A tryptophan in a loop, with a phenylalanine beside it, marks this binding site on a DUF192 domain-containing protein from Pseudomonadaceae. A 92-residue minibinder covers the pair and reaches a neighbouring helix and strand. All structures and binding effects described here are computed, not measured in a laboratory.

The target sequence is MSAPIRPVQVWRGDRLLVELQLFRAFSPWQRARGLLGRPSPGALQGHWLQPCNAVHSWFMGYAIDLLFLDASGRVIKRVVALQPWRMAACRHARSVIELAAGEARRLSIEEGDLCLSAP

The starting binder is KITLRELLDLYLDAIKAVAGGDEAEFNRAYDEFVKAAKEFLAEFDDDFEIEVEPELAEEKQKEKEEILANAGINGTFPFELEFDYDADSDNQ

Modelled complex:
Amino acid sequence: MSAPIRPVQVWRGDRLLVELQLFRAFSPWQRARGLLGRPSPGALQGHWLQPCNAVHSWFMGYAIDLLFLDASGRVIKRVVALQPWRMAACRHARSVIELAAGEARRLSIEEGDLCLSAP
Amino acid sequence: KITLRELLDLYLDAIKAVAGGDEAEFNRAYDEFVKAAKEFLAEFDDDFEIEVEPELAEEKQKEKEEILANAGINGTFPFELEFDYDADSDNQ
């Protein structure tokens, strides 16, 4: 059974900016088998990689947006449109949200925003 | 000491295992990749972004395409296996 898609809310102070639908795989094997031959995520969709503090875009045919999160779920680094054949890391991150390229900017998600898994 | 070429080669071993449906070999190859990636990343003190040089990227893309073709997987869909640098959560 695939990991569930979970709603994740992004907050700036008291203001809710957006709700994302993020996929989490149970294991590296399940993620690898589940992603083989699949297209990029759509609007408001993405992946939540935990634990994680480095991501690569090797072999990808499209760019991605990355949100590096600390243990509290706070965005500490935003990488917009990481091109194919790159690797990005954030030493102090504890997880990463991966979105389609341009989504972080379109949704106005910035460093300092708080990402919480909704009930 | 670990180079991007070496990392890509280890990652391609994991891709080959996925394409062949061999979970045990995937787990072995992926663990080797993560170990090497941790050694590579240990050389950096701060956040970073690095690029694979275009000639190396083209070489490895062709190798991936051959692996997928040999497994009967057609198309140009990129393989989206993200690596989890902190997979060993015991090390905080």

That pair is the target's Trp58 and Phe59, and the binder's first helix lies across it. The binder's first strand pairs with the target's backbone around Met87 and Ala89, while a long binder loop passes the target's Arg31 and His56. Every mutation below is in the binder, and the starting design is the first running best.

What does V18W/K64I do to the starting design? Predicted affinity stays about level, and neither mutation is kept. In the first helix, tryptophan at 18 retains valine's contacts with the target's Trp29 and Ala32 but trades Arg33 for Leu36. In the third helix, isoleucine still rests on the target's Phe59 but lacks lysine's hydrogen bond to its backbone. The added hydrophobic surface may just offset the lost bonding.

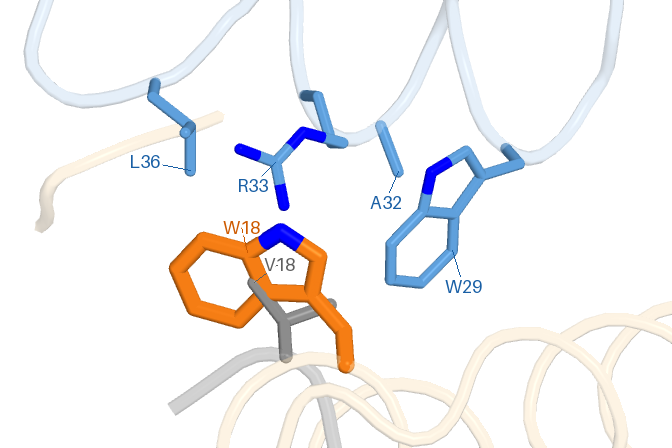
V18W beside the target's Trp29, Ala32, Arg33 and Leu36, with the old side chain gray, the new one orange and target residues blue. These views use one predicted model apiece and draw its polar contacts as dashes; the text counts only contacts that most of the models share.

How does Y11Q/E82Q fare? Predicted affinity rises, and this variant becomes the running best. Glutamine at 11 preserves tyrosine's hydrogen bond to the target's His56 and its contact with Trp58, though it no longer reaches Phe59. The binder's Leu4 gains the target's Trp58, and Leu8 gains Trp85. In the long loop, residue 82 gives up a salt bridge to the target's Arg31 and only grazes it. A slimmer residue 11 may let the helix settle more closely, but the two mutations share the credit.

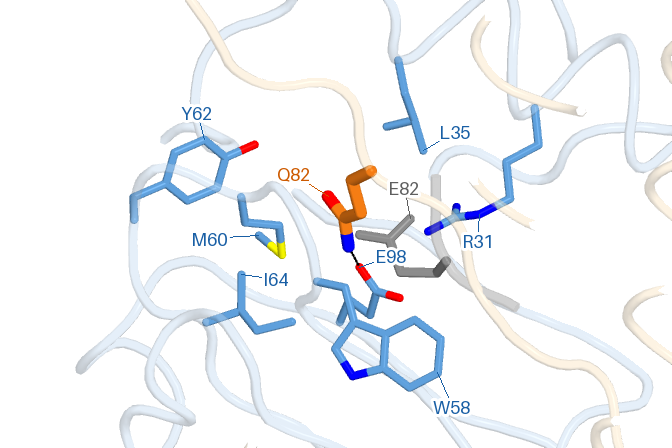
E82Q near the target's Arg31, Met60 and Glu98, with the old binder laid onto the new pose.

With both glutamines in place, what comes of F48Y/D86F? Predicted affinity hardly moves, so the running best stands. Strand residue 48 keeps its backbone hydrogen bond to the target's Ala89 but stops packing against it. Loop residue 86, previously without a lasting contact, forms a backbone bond to the target's Ala54.

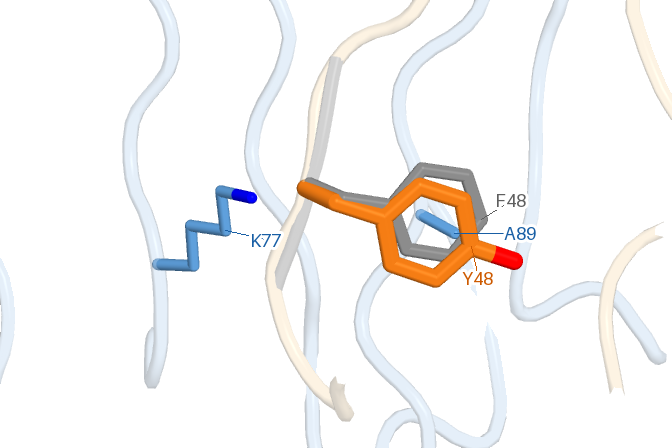
F48Y with the target's Lys77 and Ala89.

What about L8R/D88A? Predicted affinity falls steeply, and the variant is dropped. Arginine at 8 meets the same target rings as leucine did, Trp58, Phe59 and Trp85, while the binder's Gln61 loses Trp85. Residue 88 has no stable target contact in either form. A plausible cause is the cost of taking a charged group out of water among these rings, although D88A is not tested separately.

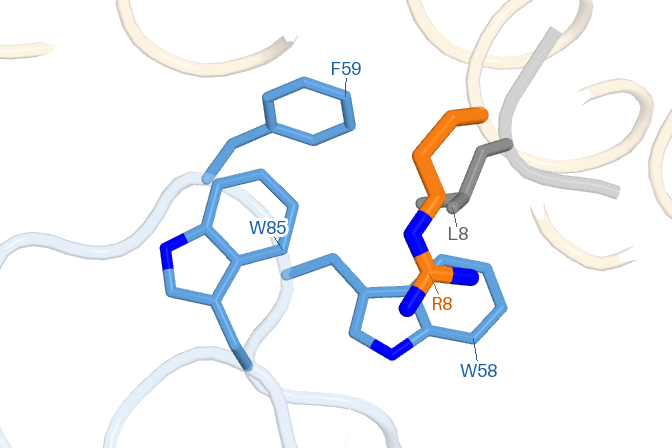
L8R among the target's Trp58, Phe59 and Trp85.

Does D47N/L81M shift the balance? Predicted affinity is essentially unchanged, and the pair is set aside. Loop residue 47 lets go of the target's Lys77 and Cys90, while the binder's neighbouring Asp46 gains a salt bridge to the target's Arg91. Methionine at 81 packs against the target's His56 and bonds to it through the backbone, where leucine had no steady hold. Gains and losses seem to cancel.

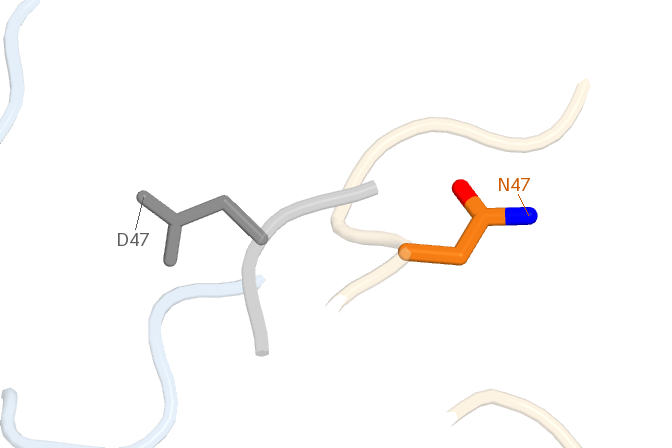
D47N, with the old binder laid onto the new pose and no target residue near enough to draw.

Where does L7V/E23I lead? Predicted affinity falls, so neither is carried forward. Residue 7 still touches the target's Trp58, and residue 23, in the second helix, still touches Trp29. However, the binder shifts, parting its Leu8 from the target's Phe59 and its Gln11 from Trp58. Valine is shorter than leucine and less suited to a helix, which may disturb the fit over the rings.

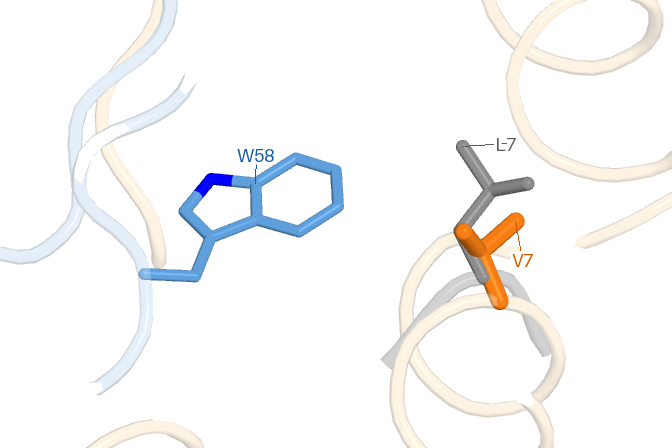
L7V against the target's Trp58.

How do the loop mutations Q82N/Y85L compare? Predicted affinity falls, and the running best is retained. Asparagine at 82 leaves the edge of the target's Arg31 for Leu49 and Cys52. Where tyrosine at 85 only brushed the target's Asn53 and Ala54, leucine makes a backbone bond to Asn53 and packs against Ala54 and Arg91. These contacts look richer, so they do not explain the decline.

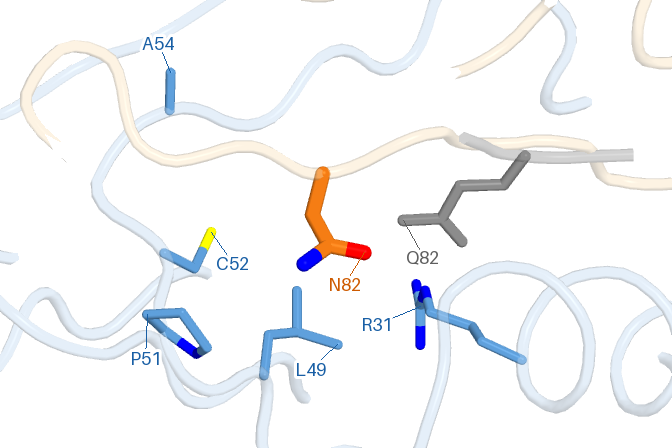
Q82N with the target's Arg31, Leu49, Pro51, Cys52 and Ala54.

What happens with V18I/F48S? Predicted affinity holds about steady, and the variant is not adopted. Isoleucine at 18 keeps the target's Ala32 and exchanges packing on Trp29 and Arg33 for a backbone bond to Arg33. Serine at 48 loses both the packing and the backbone bond with the target's Ala89. The binder's Asp46 takes over the target's Lys77 and Cys90 from Asp47, perhaps compensating at this end of the strand.

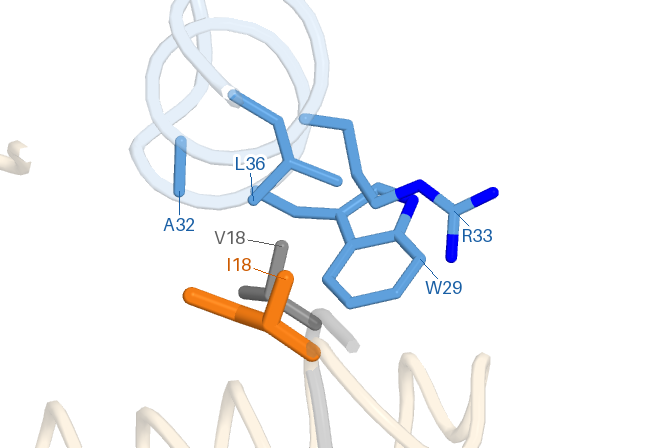
V18I with the target's Trp29, Ala32, Arg33 and Leu36.

And what of E49I/I73V? Predicted affinity rises, making this the new running best. Strand residue Glu49 had touched the target's Leu82 and formed a salt bridge with Arg86. Isoleucine gives up the bridge but keeps both neighbours and adds the target's Val79 and Ala88, while the binder's Phe40 gains Met87. A branched hydrophobic side chain suits a strand and this largely nonpolar patch. Loop residue 73 has no steady contact before or after, so E49I is the likelier cause, though it is not isolated.

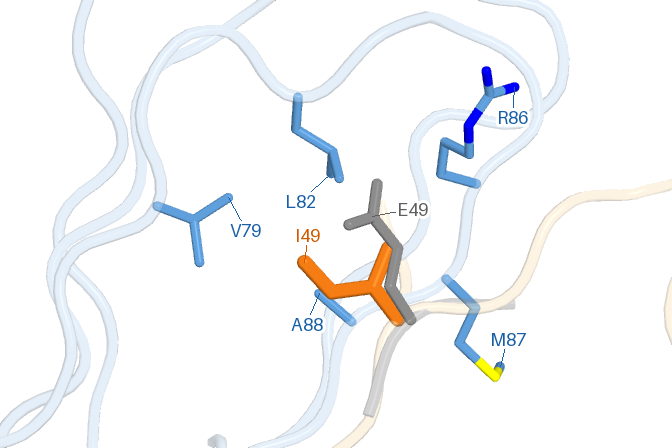
E49I among the target's Val79, Leu82, Arg86, Met87 and Ala88.

On this new background, what does V18I/F83L do? Predicted affinity is much the same, and both mutations are left behind. Isoleucine at 18 again holds the target's Ala32 and makes a backbone bond to Arg33. Leucine at 83 loses phenylalanine's contact with the target's Ala54, suggesting that this loop contact matters little.

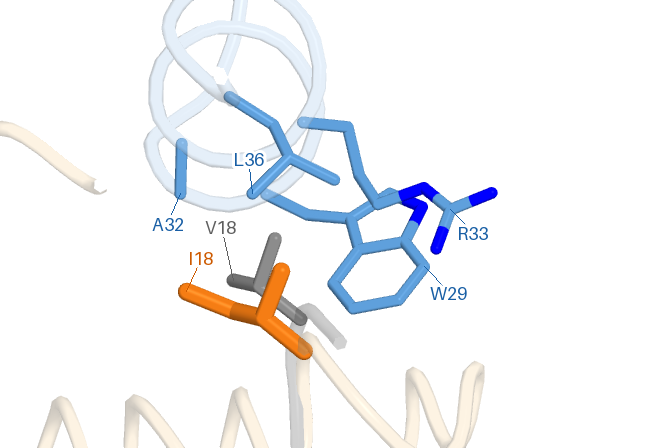
V18I near the target's Trp29, Ala32, Arg33 and Leu36.

Is the answer any different for V18I/E80N? Predicted affinity again stays level, with nothing kept. This time isoleucine at 18 lies against the target's Trp29, Ala32 and Leu36. Loop residue Glu80 had bridged to the target's Arg31 while sitting close to the like-charged Glu98. Asparagine removes both the attraction and the repulsion, which may balance, and rests on the target's Met60.

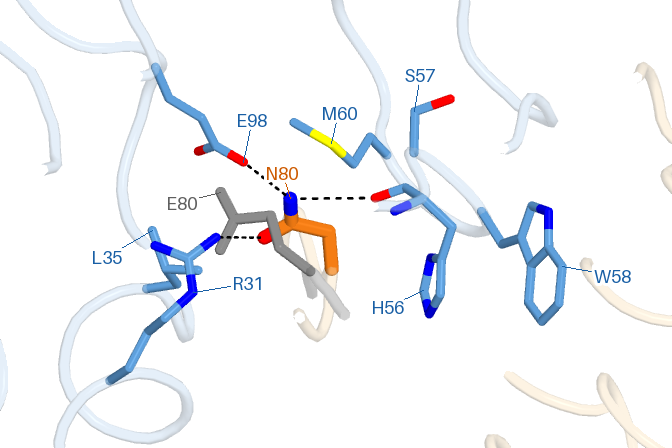
E80N with the target's Arg31, His56, Met60 and Glu98.

How does the interface respond to L8T/F77R? Predicted affinity barely changes, so the running best remains. The binder shifts, and threonine at 8 touches only the target's Trp58, giving up Phe59 and Trp85. Arginine at 77 merely skims the target's Leu36, where phenylalanine had packed, but the binder's Phe79 picks up that contact. Position 8 evidently need not reach all the rings.

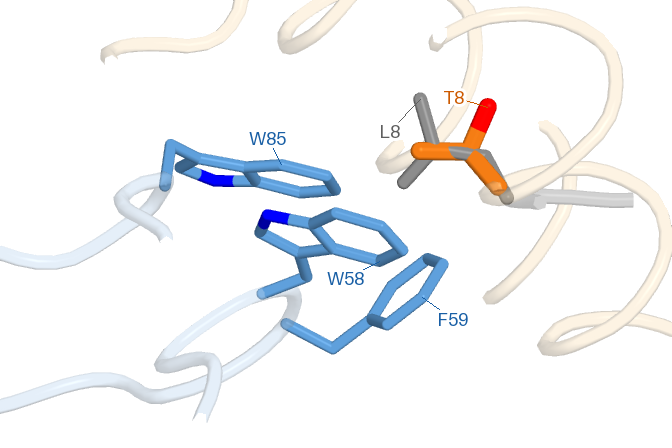
L8T beside the target's Trp58, Phe59 and Trp85.

What follows from L8Q/F26L? Predicted affinity is comparable, and the pair is not taken up. The pose moves again, with glutamine at 8 touching only the target's Trp58. In the second helix, leucine at 26 keeps the target's Trp29 and Ala32 but loses Pro28. Since two neutral polar residues are tolerated at 8, any trouble with arginine there more likely comes from charge or length than from polarity alone.

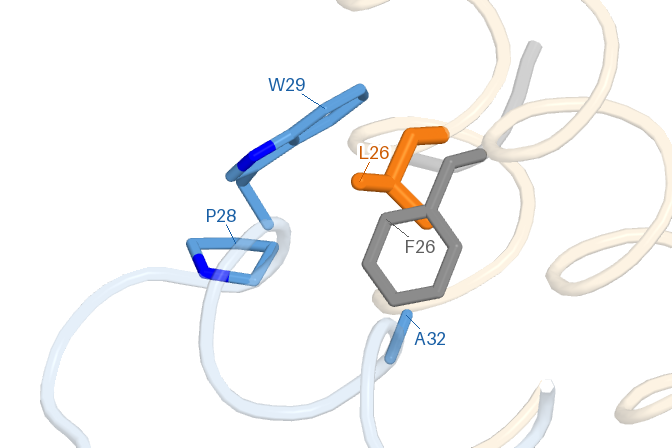
F26L with the target's Pro28, Trp29 and Ala32.

What is the effect of L7Y/D22E? Predicted affinity falls sharply, and the variant is discarded. Tyrosine at 7 still meets the target's Trp58, but the binder's Phe33 loses that ring, Leu8 loses the target's Trp85, and Val18 loses Trp29. Loop residue 22 only grazes the target's Trp29 in either form. Together with the valine variant, this suggests that position 7 needs leucine's particular shape, though each test included a second mutation.

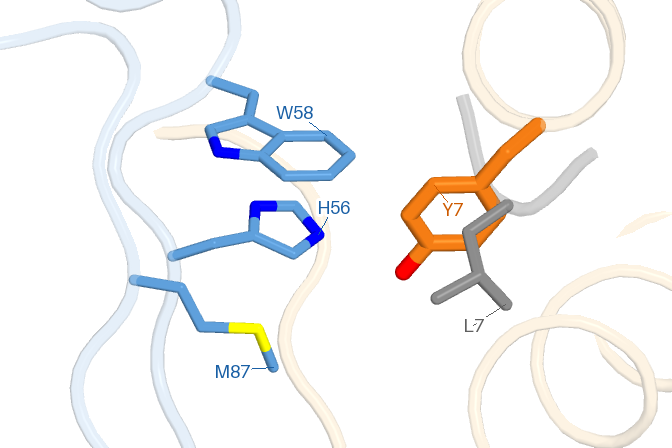
L7Y near the target's His56, Trp58 and Met87.

Where does Y85F/D86G leave the design? Predicted affinity stays about where it was, as does the running best. Without its hydroxyl, the ring at 85 moves from the target's Asn53 to Ala54. Glycine at 86 brushes the target's Asn53, where aspartate had no lasting contact. This end of the loop seems permissive.

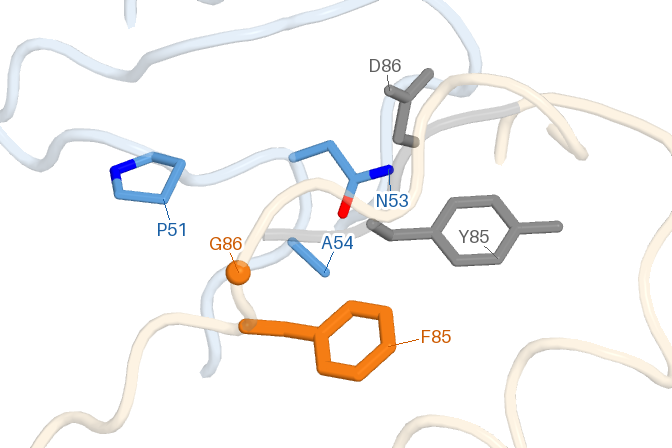
Y85F/D86G by the target's Pro51, Asn53 and Ala54, with the old binder laid onto the new pose.

What if the pairing is Q82F/Y85F? Predicted affinity shows no clear change, and neither is retained. Residue 82 moves from the target's Arg31 and Leu49 to His56, and residue 85 again swaps Asn53 for Ala54. Position 82 can therefore accept a ring, and glutamine's contacts appear replaceable.

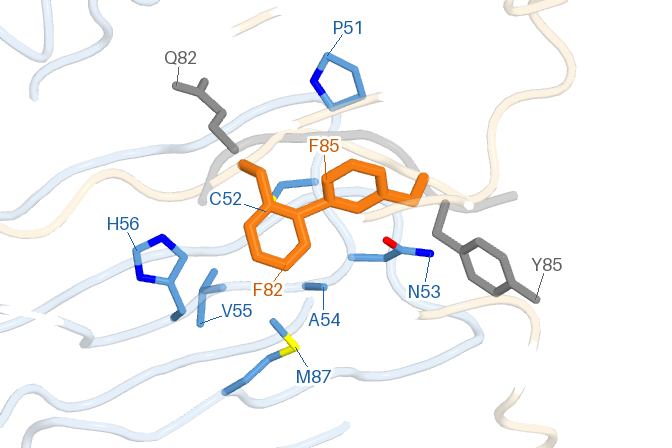
Q82F/Y85F along the target's Pro51 to His56, with Met87 nearby.

How does E23K/L81S turn out? Predicted affinity is nearly the same, so it is passed over. Lysine at 23 packs against the target's Trp29 as glutamate did, presumably through its hydrocarbon stem. Serine at 81 loses the packing and backbone bond that leucine makes with the target's His56 in this running best. The pose shifts, taking the binder's Glu80 away from both the target's Arg31 and Glu98.

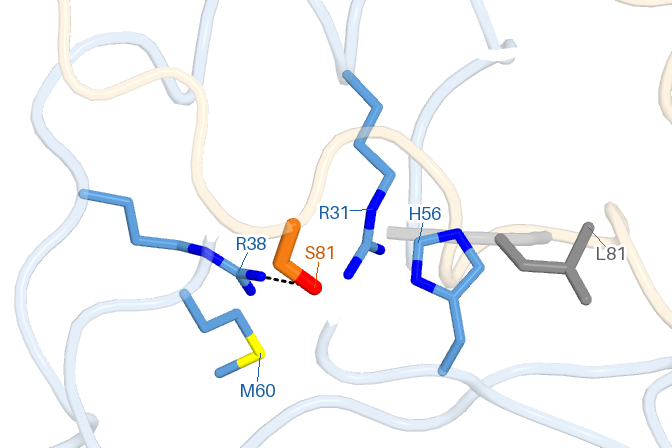
L81S near the target's Arg31, Arg38, His56 and Met60, with the old binder laid onto the new pose.

What does A57D/E80K bring? Predicted affinity falls a long way, and the variant is rejected. In the third helix, Ala57 had rested on the target's Trp85. Aspartate loses that contact, and the binder's Lys60 loses the target's Phe59. Lysine at 80 trades the salt bridge with the target's Arg31 for one with Glu98, also packing on Leu49 and Met60. Because lysine finds partners, a charge beside the tryptophan is the likelier problem, but the two effects cannot be separated.

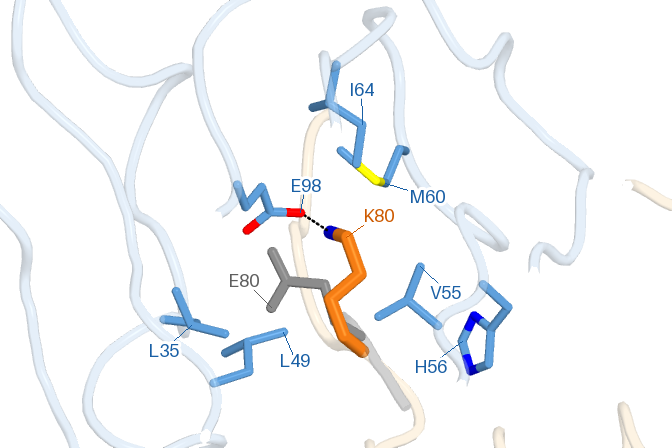
E80K with the target's Leu49, His56, Met60 and Glu98.

The best design overall carries Y11Q/E82Q/E49I/I73V. Its predicted affinity is far above that of the start, and its interface is modelled with confidence.

Its sequence is KITLRELLDLQLDAIKAVAGGDEAEFNRAYDEFVKAAKEFLAEFDDDFIIEVEPELAEEKQKEKEEILANAGVNGTFPFELQFDYDADSDNQ

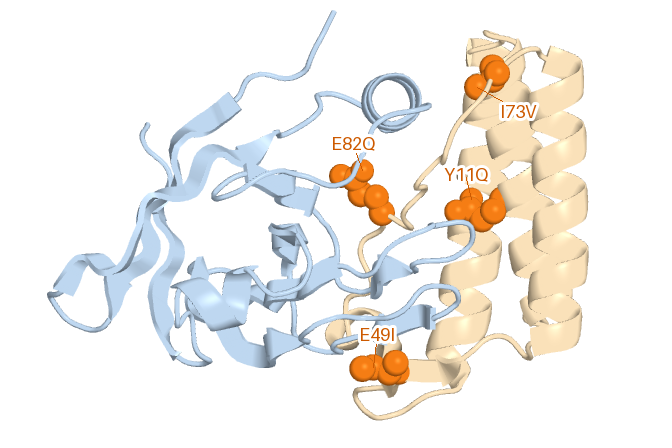
The final complex, with the target pale blue, the binder pale orange and side chains that differ from the start as orange spheres.

The predictions favor a binder that covers the target's Trp58, Phe59 and Trp85 with mostly nonpolar side chains: leucine at 7, an uncharged residue at 8 and alanine at 57. They favor glutamine at 11, hydrogen-bonded to the target's His56, in combination with glutamine at 82. Along the strand, the preferred design pairs its backbone with the target's Trp85 and Met87 and sets isoleucine at 49 against Val79, Leu82 and Ala88. Binder position 18 accepts several hydrophobic sizes, and the long loop tolerates many substitutions, though Q82N/Y85L is disfavored. With the caution that every mutation had a partner, the predictions argue against resizing Leu7, putting arginine at 8, or combining aspartate at 57 with lysine at 80.